# A nanobody against a DUF721 domain-containing protein

The target is a DUF721 domain-containing protein from Bacteroidia.

Target sequence: MAGTNERKLGDLIKEFIRNHRLEDKITETRIMSSWEKVMGSSIALYTDHISIRKRTLIVKLRSSVLRNELHYAKKKIIRMINEELGTEAIDEVDFR

Starting nanobody, numbered sequentially along the chain: QVQLVESGGGLVQAGGSLRLSCAVSGRTDSVNIMGWFRQAPGKEREFVAGIAIESGSTYVADSAKGRFTISRDNAKNSVYLQMDSLKPEDTALYYCAASNSLLVLLIARAGEYDYWGQGTQVTVSS

Structure prediction before any mutation:
Amino acid sequence: MAGTNERKLGDLIKEFIRNHRLEDKITETRIMSSWEKVMGSSIALYTDHISIRKRTLIVKLRSSVLRNELHYAKKKIIRMINEELGTEAIDEVDFR
Amino acid sequence: QVQLVESGGGLVQAGGSLRLSCAVSGRTDSVNIMGWFRQAPGKEREFVAGIAIESGSTYVADSAKGRFTISRDNAKNSVYLQMDSLKPEDTALYYCAASNSLLVLLIARAGEYDYWGQGTQVTVSS
């Protein structure tokens, strides 16, 4: 009885810490899936690389037309990506 | 939900002009691309002109280049198609379309548009 309750409390504390750290650390796979969900699955055909570094979403796009157009939508993209990730993970976007 | 209402169609003599309007309502902040398409009887729907909302960049089909101009008025949530030097082959039902997509490369593909108006008829007599 006591050991079971103590273990459950420790598990909740670890899960709380892990969840807050997960908000700060995002894998490339989760970033790519969020990118596809925000932009539409066809974006994968134009995306060479995507990552987050120092709160900047770094996206290498193989289309100069798309890079130029998305430059004007950066604020929308930041909002939509953060909503999809469930945290304020980025405050900038860099299209290369 | 986005609702589109076209207006401005009608009958005009060849060489004349018309201005089509598309009023956008509902969740207008989700619209990133807008386009005009047309469909003549027995033909497939074809792209006429489109605009990327955030950049203001415009795209016009070769058949309309130099004659048609797409523009927007964000204050009125409206997009316009100015049609000059009209020809009988421009006769069609004209549709306004909107997309949530930011994929501007696909602006000419009807299948990429999420919302459609009911259309406005343009008839150009010889």

Every structure and binding outcome here is predicted by computation, and none has been measured.

## CDR3 beside the target's Ser42

Should we worry that asparagine in place of the binder's Leu103 might wreck binding? No, it is predicted to enhance it. This CDR3 leucine rests against the target's Ser42, Ile43 and Leu66. Asparagine gives up Leu66, stays against Ile43 and forms a hydrogen bond to Ser42. Its amide plausibly suits a spot where a hydroxyl borders hydrophobic surface. This variant becomes the parent, the best design so far, on which the next round builds.

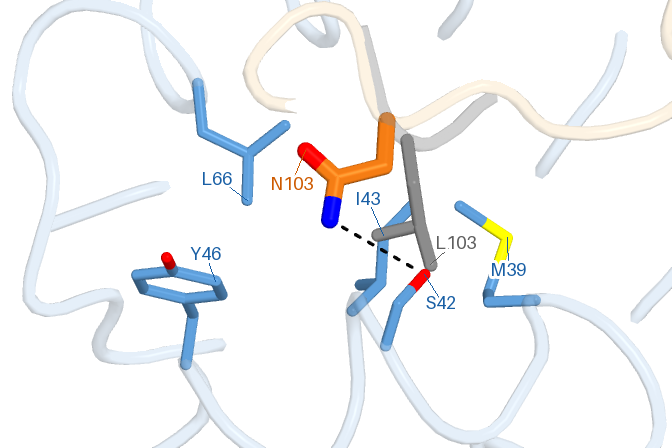
Asparagine in place of Leu103 near target Ser42, Ile43 and Leu66, with the old side chain gray, the new one orange and target residues blue. The close-ups each come from a single predicted structure, whose polar contacts are dashed; the description keeps to bonds found in a majority of the models.

## CDR1 and CDR2 along the target's Glu69 and Lys76

What is the binding outcome of threonine in place of Ser57? No meaningful shift is predicted, so the parent stays. The CDR2 serine hydrogen-bonds to the target's Glu69, whereas threonine only grazes it. That bond appears dispensable, perhaps because the binder's Ser55 and Tyr59 also serve the same carboxylate.

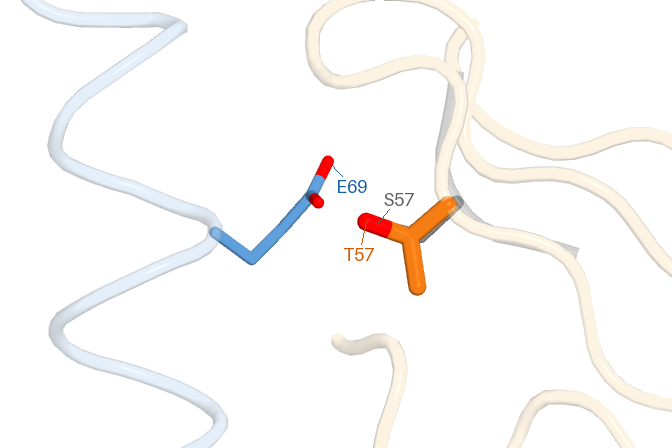
Threonine in place of Ser57, with target Glu69.

Can glutamate in place of Asp29 be regarded as beneficial? No, it is computed to be inconsequential and is not kept. This CDR1 position makes a backbone hydrogen bond to the target's Lys76 before and after the mutation. The longer acidic side chain finds no new partner.

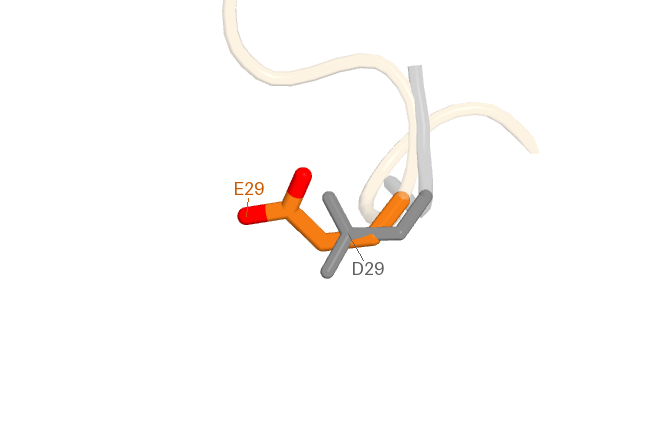
Glutamate in place of Asp29, with no target residue near enough to draw.

Might glutamine in place of Asp29 harm binding? No, the prediction leaves binding about where it is, and the parent keeps aspartate. The backbone bond to the target's Lys76 persists without the negative charge. Together with the previous round, this suggests that the main chain matters more here than the side chain.

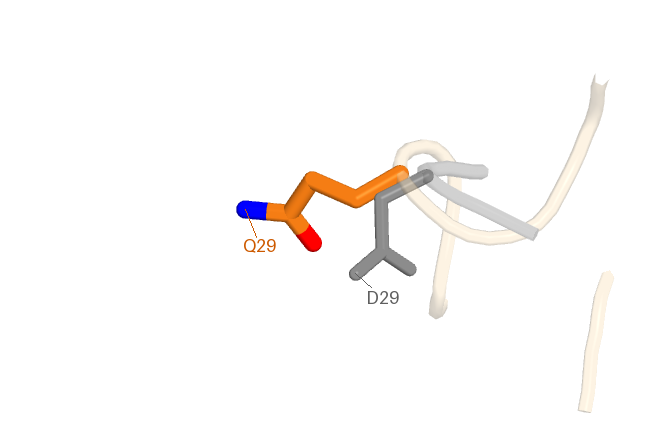
Glutamine in place of Asp29, with no target residue within drawing range.

What happens with histidine in place of Ser55? Predicted binding falls, and the mutation is dropped. The CDR2 serine hydrogen-bonds to the target's Glu69 and lies against Tyr72. Histidine preserves both interactions and presses more closely on Glu69. The contacts alone do not explain the loss, though the ring may be an awkward fit where a small hydroxyl sits comfortably.

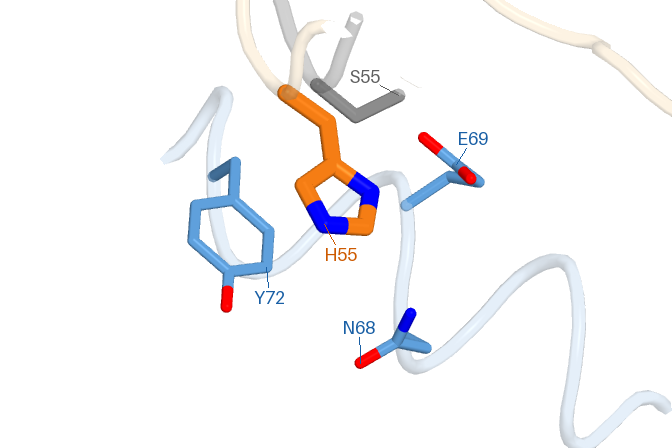
Histidine in place of Ser55, with target Asn68, Glu69 and Tyr72.

Does phenylalanine in place of Tyr59 help the binder engage the target? No, the modelled effect is negligible, and tyrosine stays. Removing the hydroxyl ends this CDR2 residue's hydrogen bond to the target's Glu69 and leaves the ring in only faint contact. As at position 57, one donor can apparently be spared while the others remain.

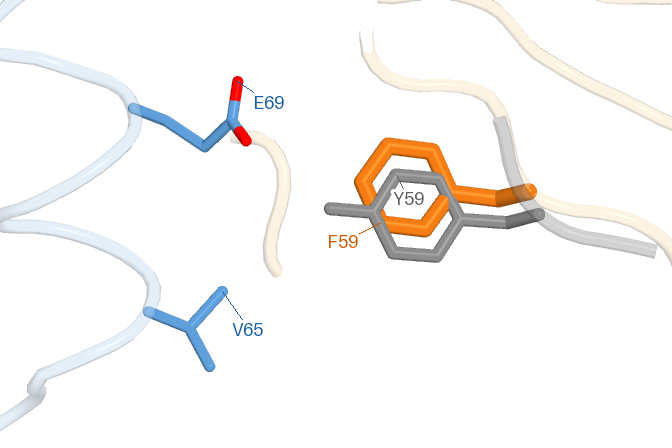
Phenylalanine in place of Tyr59, with target Val65 and Glu69.

Is there reason to fear tryptophan in place of Asn32? No, binding is expected to stay much the same, so the parent is unchanged. The CDR1 asparagine hydrogen-bonds to the target's Lys76. Tryptophan instead bonds to the backbone of target Val38 and lies across Met39, Ala73, Lys76 and Met80.

Nearby, the binder's Asp29 gains a salt bridge to target Arg79, and its Val31 gains a backbone hydrogen bond to Lys76. Binder Glu54 moves against Lys76 and away from Tyr72. The added contacts bring no net gain, possibly because seating so large a ring has its own cost.

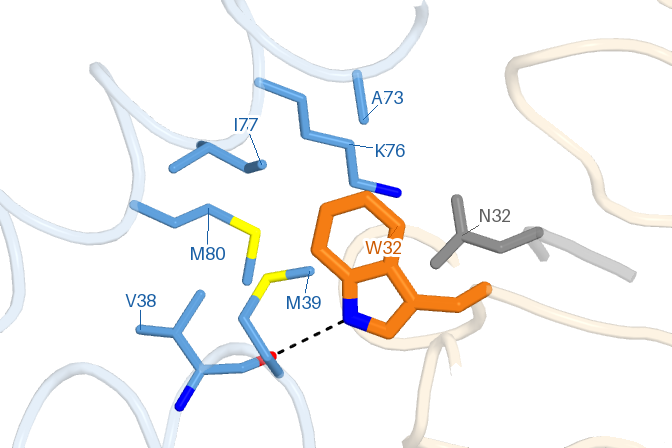
Tryptophan in place of Asn32, with target Val38, Met39, Ala73, Lys76 and Met80.

## CDR3 and the target's helical face

How does phenylalanine in place of Leu102 affect binding? An improvement is predicted, and this variant becomes the parent. In the previous parent, the leucine touches the target's Met39, Leu70 and Ile77. Phenylalanine keeps these and extends to Ala73, Lys76 and Met80. The binder's Val31 also gains a backbone hydrogen bond to Lys76, and its Glu54 settles against that lysine. The broad ring probably fills this largely hydrophobic pocket more completely.

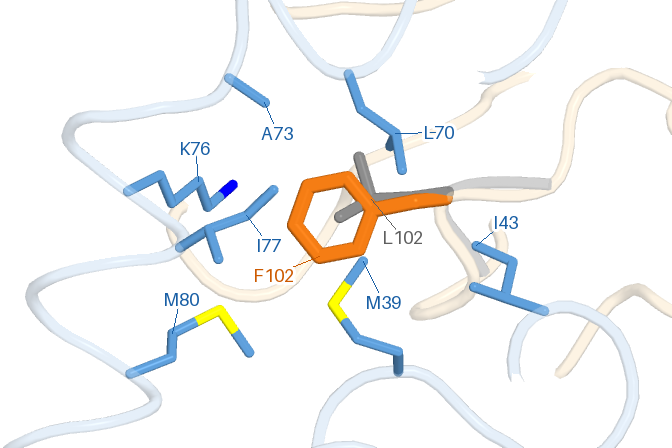
Phenylalanine in place of Leu102, among target Met39, Leu70, Ala73, Ile77 and Met80.

Can leucine in place of Val104, together with lysine in place of Ala108, be counted as beneficial? No, the pair is predicted to be detrimental, and neither is kept from this round. Leucine leans on the target's Glu69 just as valine does, and position 108 has no lasting contact with the target in either form.

The binder's Tyr59 loses its hydrogen bond to Glu69, but losing that bond cost little earlier. Crowding by the leucine is possible, although the two mutations' effects cannot be separated.

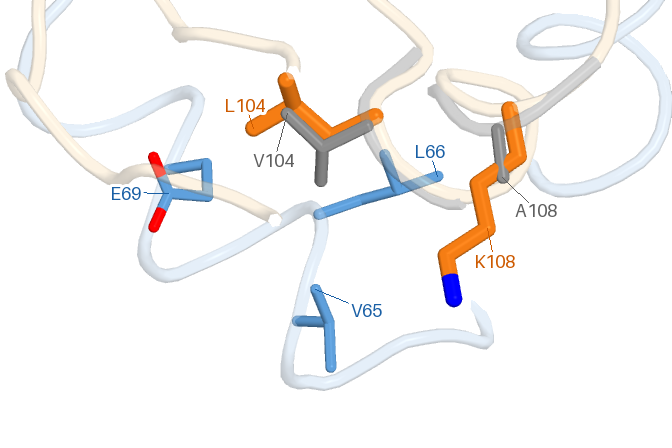
Leucine in place of Val104 and lysine in place of Ala108, with target Val65, Leu66 and Glu69.

Could glycine in place of Ser101 spoil binding? No, the prediction is essentially unchanged, and serine stays. Neither residue holds a stable contact with the target. The neighbouring Phe102 loses touch with target Lys76, which suggests that this contact is a minor part of what the ring contributes.

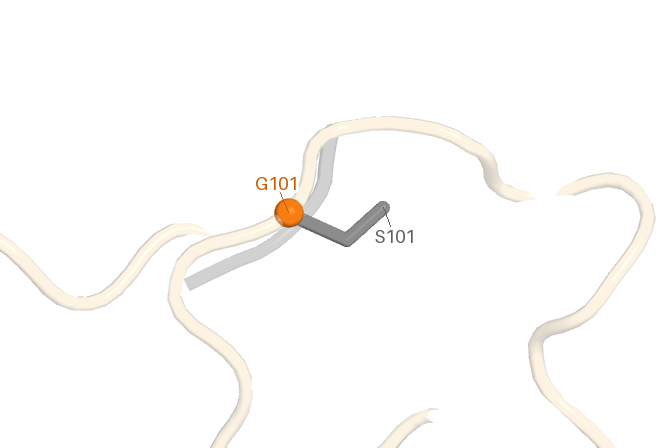
Glycine in place of Ser101, with no target residue close enough to show.

What comes of proline in place of Ala110? No real change in binding is computed, and the parent stands. Neither residue at this CDR3 position engages the target consistently. Proline restricts the backbone, and the loop seems to accept that here without profiting from it.

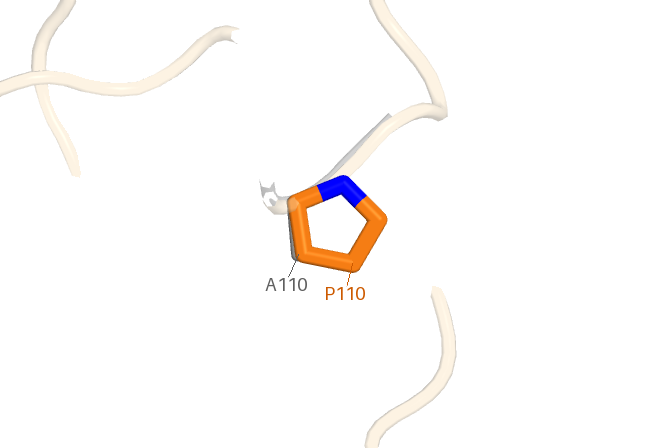
Proline in place of Ala110, with no target residue near enough to draw.

Is valine in place of Asn103 good for target engagement? No, it is predicted to be strongly detrimental and is discarded. Valine touches the target's Ser42 and Ile43 but cannot make asparagine's hydrogen bond to Ser42. It also falls short of Leu66, which the original leucine reaches. It probably surrenders the polar interaction without burying enough surface in return.

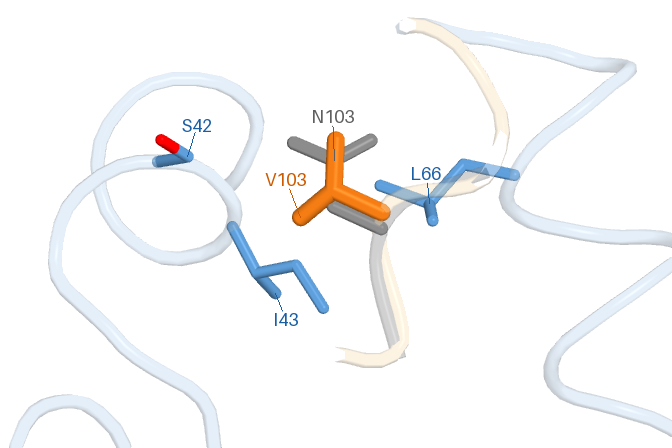
Valine in place of Asn103, with target Ser42, Ile43 and Leu66.

Should phenylalanine in place of Leu105 be a concern? Yes, binding is predicted to worsen, so leucine stays. The leucine nestles against the target's Tyr46, Val65 and Leu66. Phenylalanine touches all of them and also reaches Ser63, so lost contacts are not the explanation. A rigid, flat ring may match this surface less well than a branched aliphatic chain.

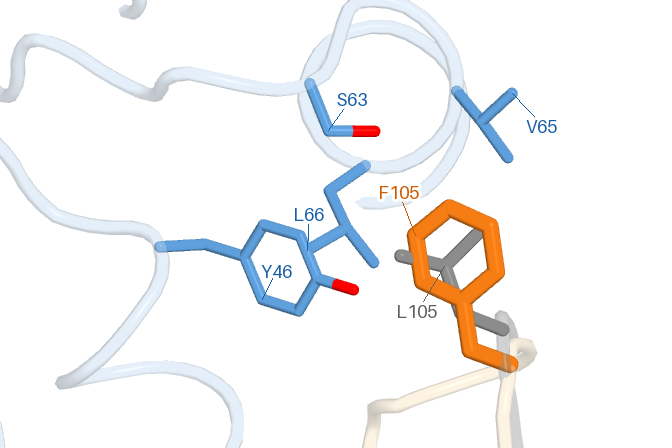
Phenylalanine in place of Leu105, with target Tyr46, Ser63, Val65 and Leu66.

What is the outcome of glutamine in place of Phe102? A large reduction in binding is predicted, and the parent keeps phenylalanine. The ring sits among the target's Met39, Leu70, Ala73, Lys76, Ile77 and Met80. With glutamine, the binder cannot be placed reliably on the target, so its new contacts are unknown. A polar amide would likely be poorly satisfied in so greasy a pocket.

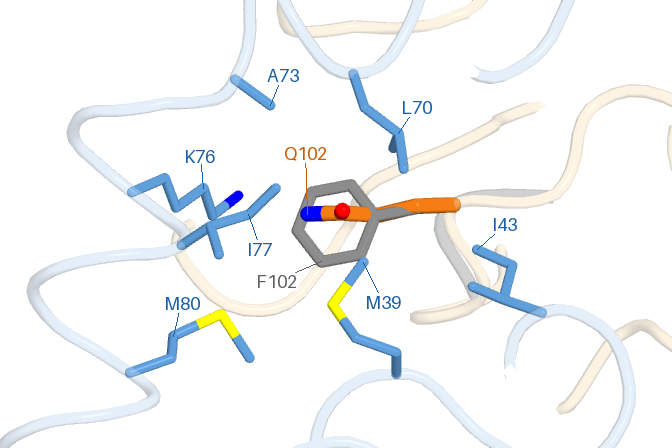
Glutamine in place of Phe102, overlaid on the parent's pose, with target Met39, Leu70, Ile77 and Met80.

## Around the target's Tyr72 and Tyr46

Can threonine in place of Ser55 be considered helpful? No, it is computed to be very harmful, and serine stays. Threonine retains the hydrogen bond to the target's Glu69 and the contact with Tyr72, while bearing more closely on Glu69.

Elsewhere, the binder's Val31 loses its backbone bond to target Lys76, its Glu54 leaves Tyr72, and its Asn103 picks up Leu66. The extra methyl may nudge the binder out of its preferred seat. Both larger residues tried here fare worse than serine, which suggests a tight space.

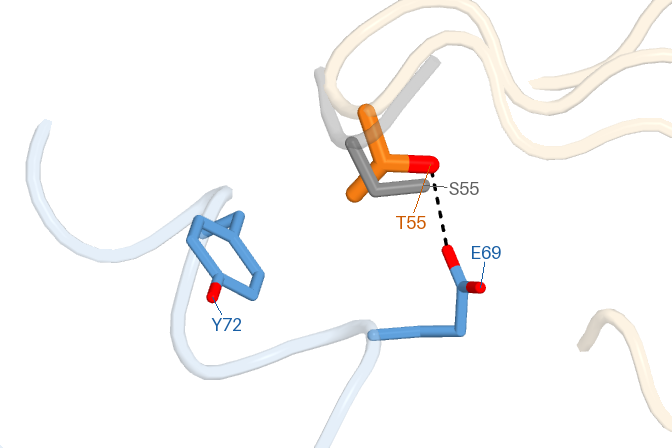
Threonine in place of Ser55, with target Glu69 and Tyr72.

Might phenylalanine in place of Asn103, along with lysine in place of Ala108, damage binding? No, the pair is predicted to enhance it, and both mutations enter the parent. Phenylalanine forgoes the hydrogen bond to the target's Ser42 but spreads over Ser42, Ile43, Tyr46 and Leu66. The binder's Phe102 slips away from target Ile77, and position 108 still makes no persistent contact.

Wider hydrophobic coverage is a plausible reason for the gain. However, neither mutation is tested alone, and Lys108 has now appeared in both a weaker and a stronger predicted binder, so its share is unknown.

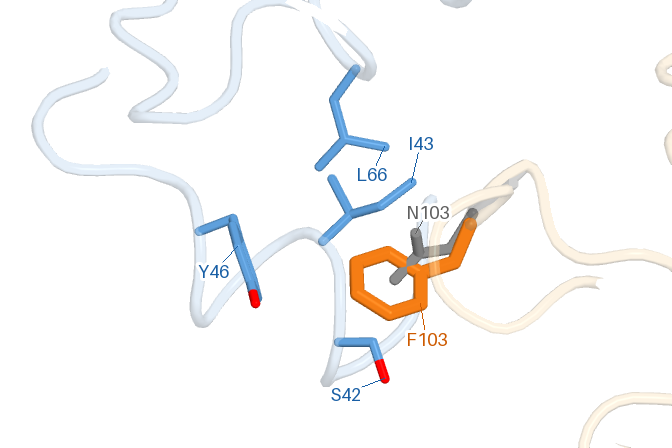
Phenylalanine in place of Asn103, with target Ser42, Ile43, Tyr46 and Leu66.

What does tryptophan in place of Leu105 do to binding? A steep reduction is predicted, and the mutation is set aside. Tryptophan meets the same target residues as leucine: Tyr46, Val65 and Leu66. However, the binder's Ser57 and Tyr59 both lose their hydrogen bonds to Glu69, and its Phe102 trades target Met80 for Ile43.

A new salt bridge from binder Asp29 to target Arg79 does not compensate. The bulky ring seems to shift the whole binder, in keeping with the milder setback from phenylalanine here.

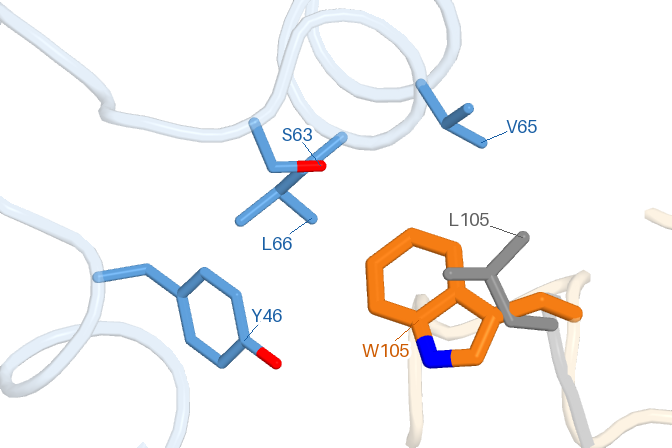
Tryptophan in place of Leu105, with the parent overlaid on the variant's pose and target Tyr46, Ser63, Val65 and Leu66 drawn.

Is serine in place of Phe103 an advantage? No, it is expected to weaken binding greatly, so phenylalanine stays. Serine touches only the target's Ile43, abandoning Ser42, Tyr46 and Leu66, although the binder's Phe102 regains Ile77. Serine is polar, but it does not reproduce asparagine's bond to Ser42. Like valine, it seems too short to offer either that bond or broad coverage.

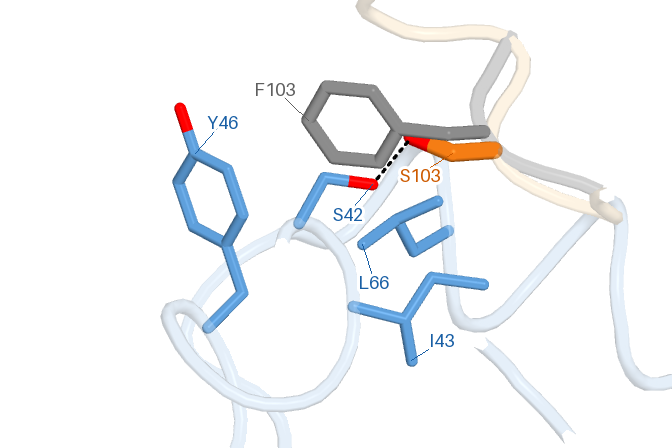
Serine in place of Phe103, with target Ser42, Ile43, Tyr46 and Leu66.

Should we worry about aspartate in place of Asn32 combined with proline in place of Leu105? Yes, binding is predicted to worsen sharply, and neither mutation is kept. In the parent, Asn32 hydrogen-bonds to the target's Lys76, and Leu105 covers Tyr46, Val65 and Leu66. The variant yields no trustworthy bound arrangement. Proline could remove that coverage and distort CDR3, while aspartate adds a charge near the binder's Glu54, but the loss cannot be assigned to either.

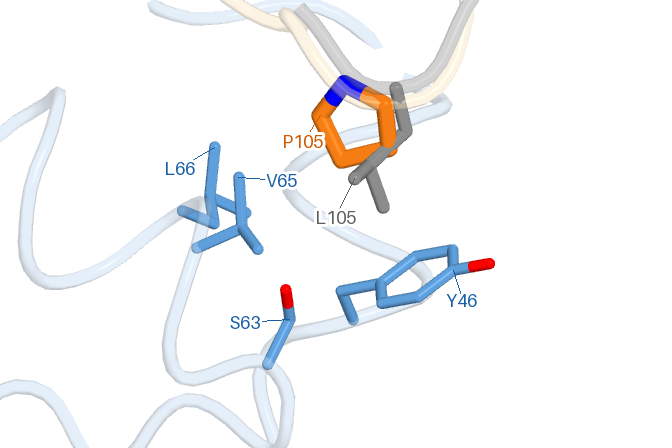
Proline in place of Leu105, with target Tyr46, Ser63, Val65 and Leu66.

## What this target wants from a binder

The best design overall differs from the start by phenylalanine in place of both Leu102 and Leu103, and lysine in place of Ala108. It is predicted to bind far better than the starting nanobody, and its interface is modelled with confidence.

Final sequence: QVQLVESGGGLVQAGGSLRLSCAVSGRTDSVNIMGWFRQAPGKEREFVAGIAIESGSTYVADSAKGRFTISRDNAKNSVYLQMDSLKPEDTALYYCAASNSFFVLLIKRAGEYDYWGQGTQVTVSS

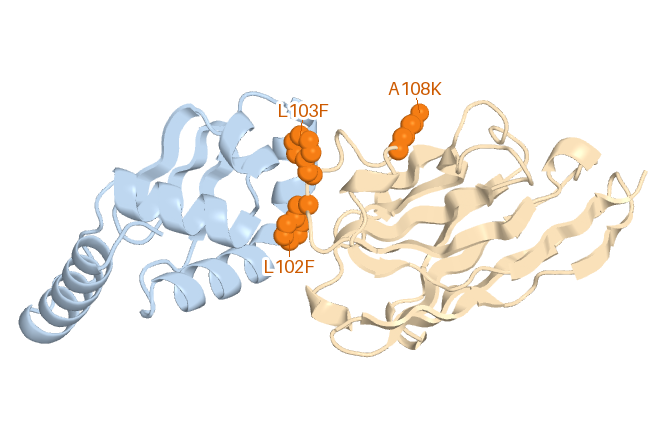
The whole final complex, with the target pale blue, the binder pale orange and the side chains that differ from the start as orange spheres.

The predictions favor a hydrophobic CDR3 stretch with each side chain sized to its site. Binder position 102 does best with phenylalanine, in the pocket formed by the target's Met39, Leu70, Ala73 and Met80. Position 103 does best with phenylalanine across target Ser42, Ile43, Tyr46 and Leu66, as tested alongside Lys108, and asparagine bonding to Ser42 is a polar alternative. Leucine is preferred at 105, against target Tyr46, Val65 and Leu66, and valine remains the cautious choice at 104.

Beside this core, the favored design keeps a small serine at 55, next to the target's Glu69 and Tyr72. The binder's Ser57 and Tyr59 also bond to Glu69, though either bond alone seems expendable. Its Asp29 backbone and Asn32 hydrogen-bond to target Lys76, and its Glu54, never varied, forms a salt bridge there. Positions 29, 32, 101 and 110 tolerate the single mutations tried.

The predictions argue against glutamine at 102, short side chains at 103, aromatic rings at 105 and residues larger than serine at 55. They favor filling the target's hydrophobic patches while leaving the binder's hold around Glu69 and Lys76 undisturbed.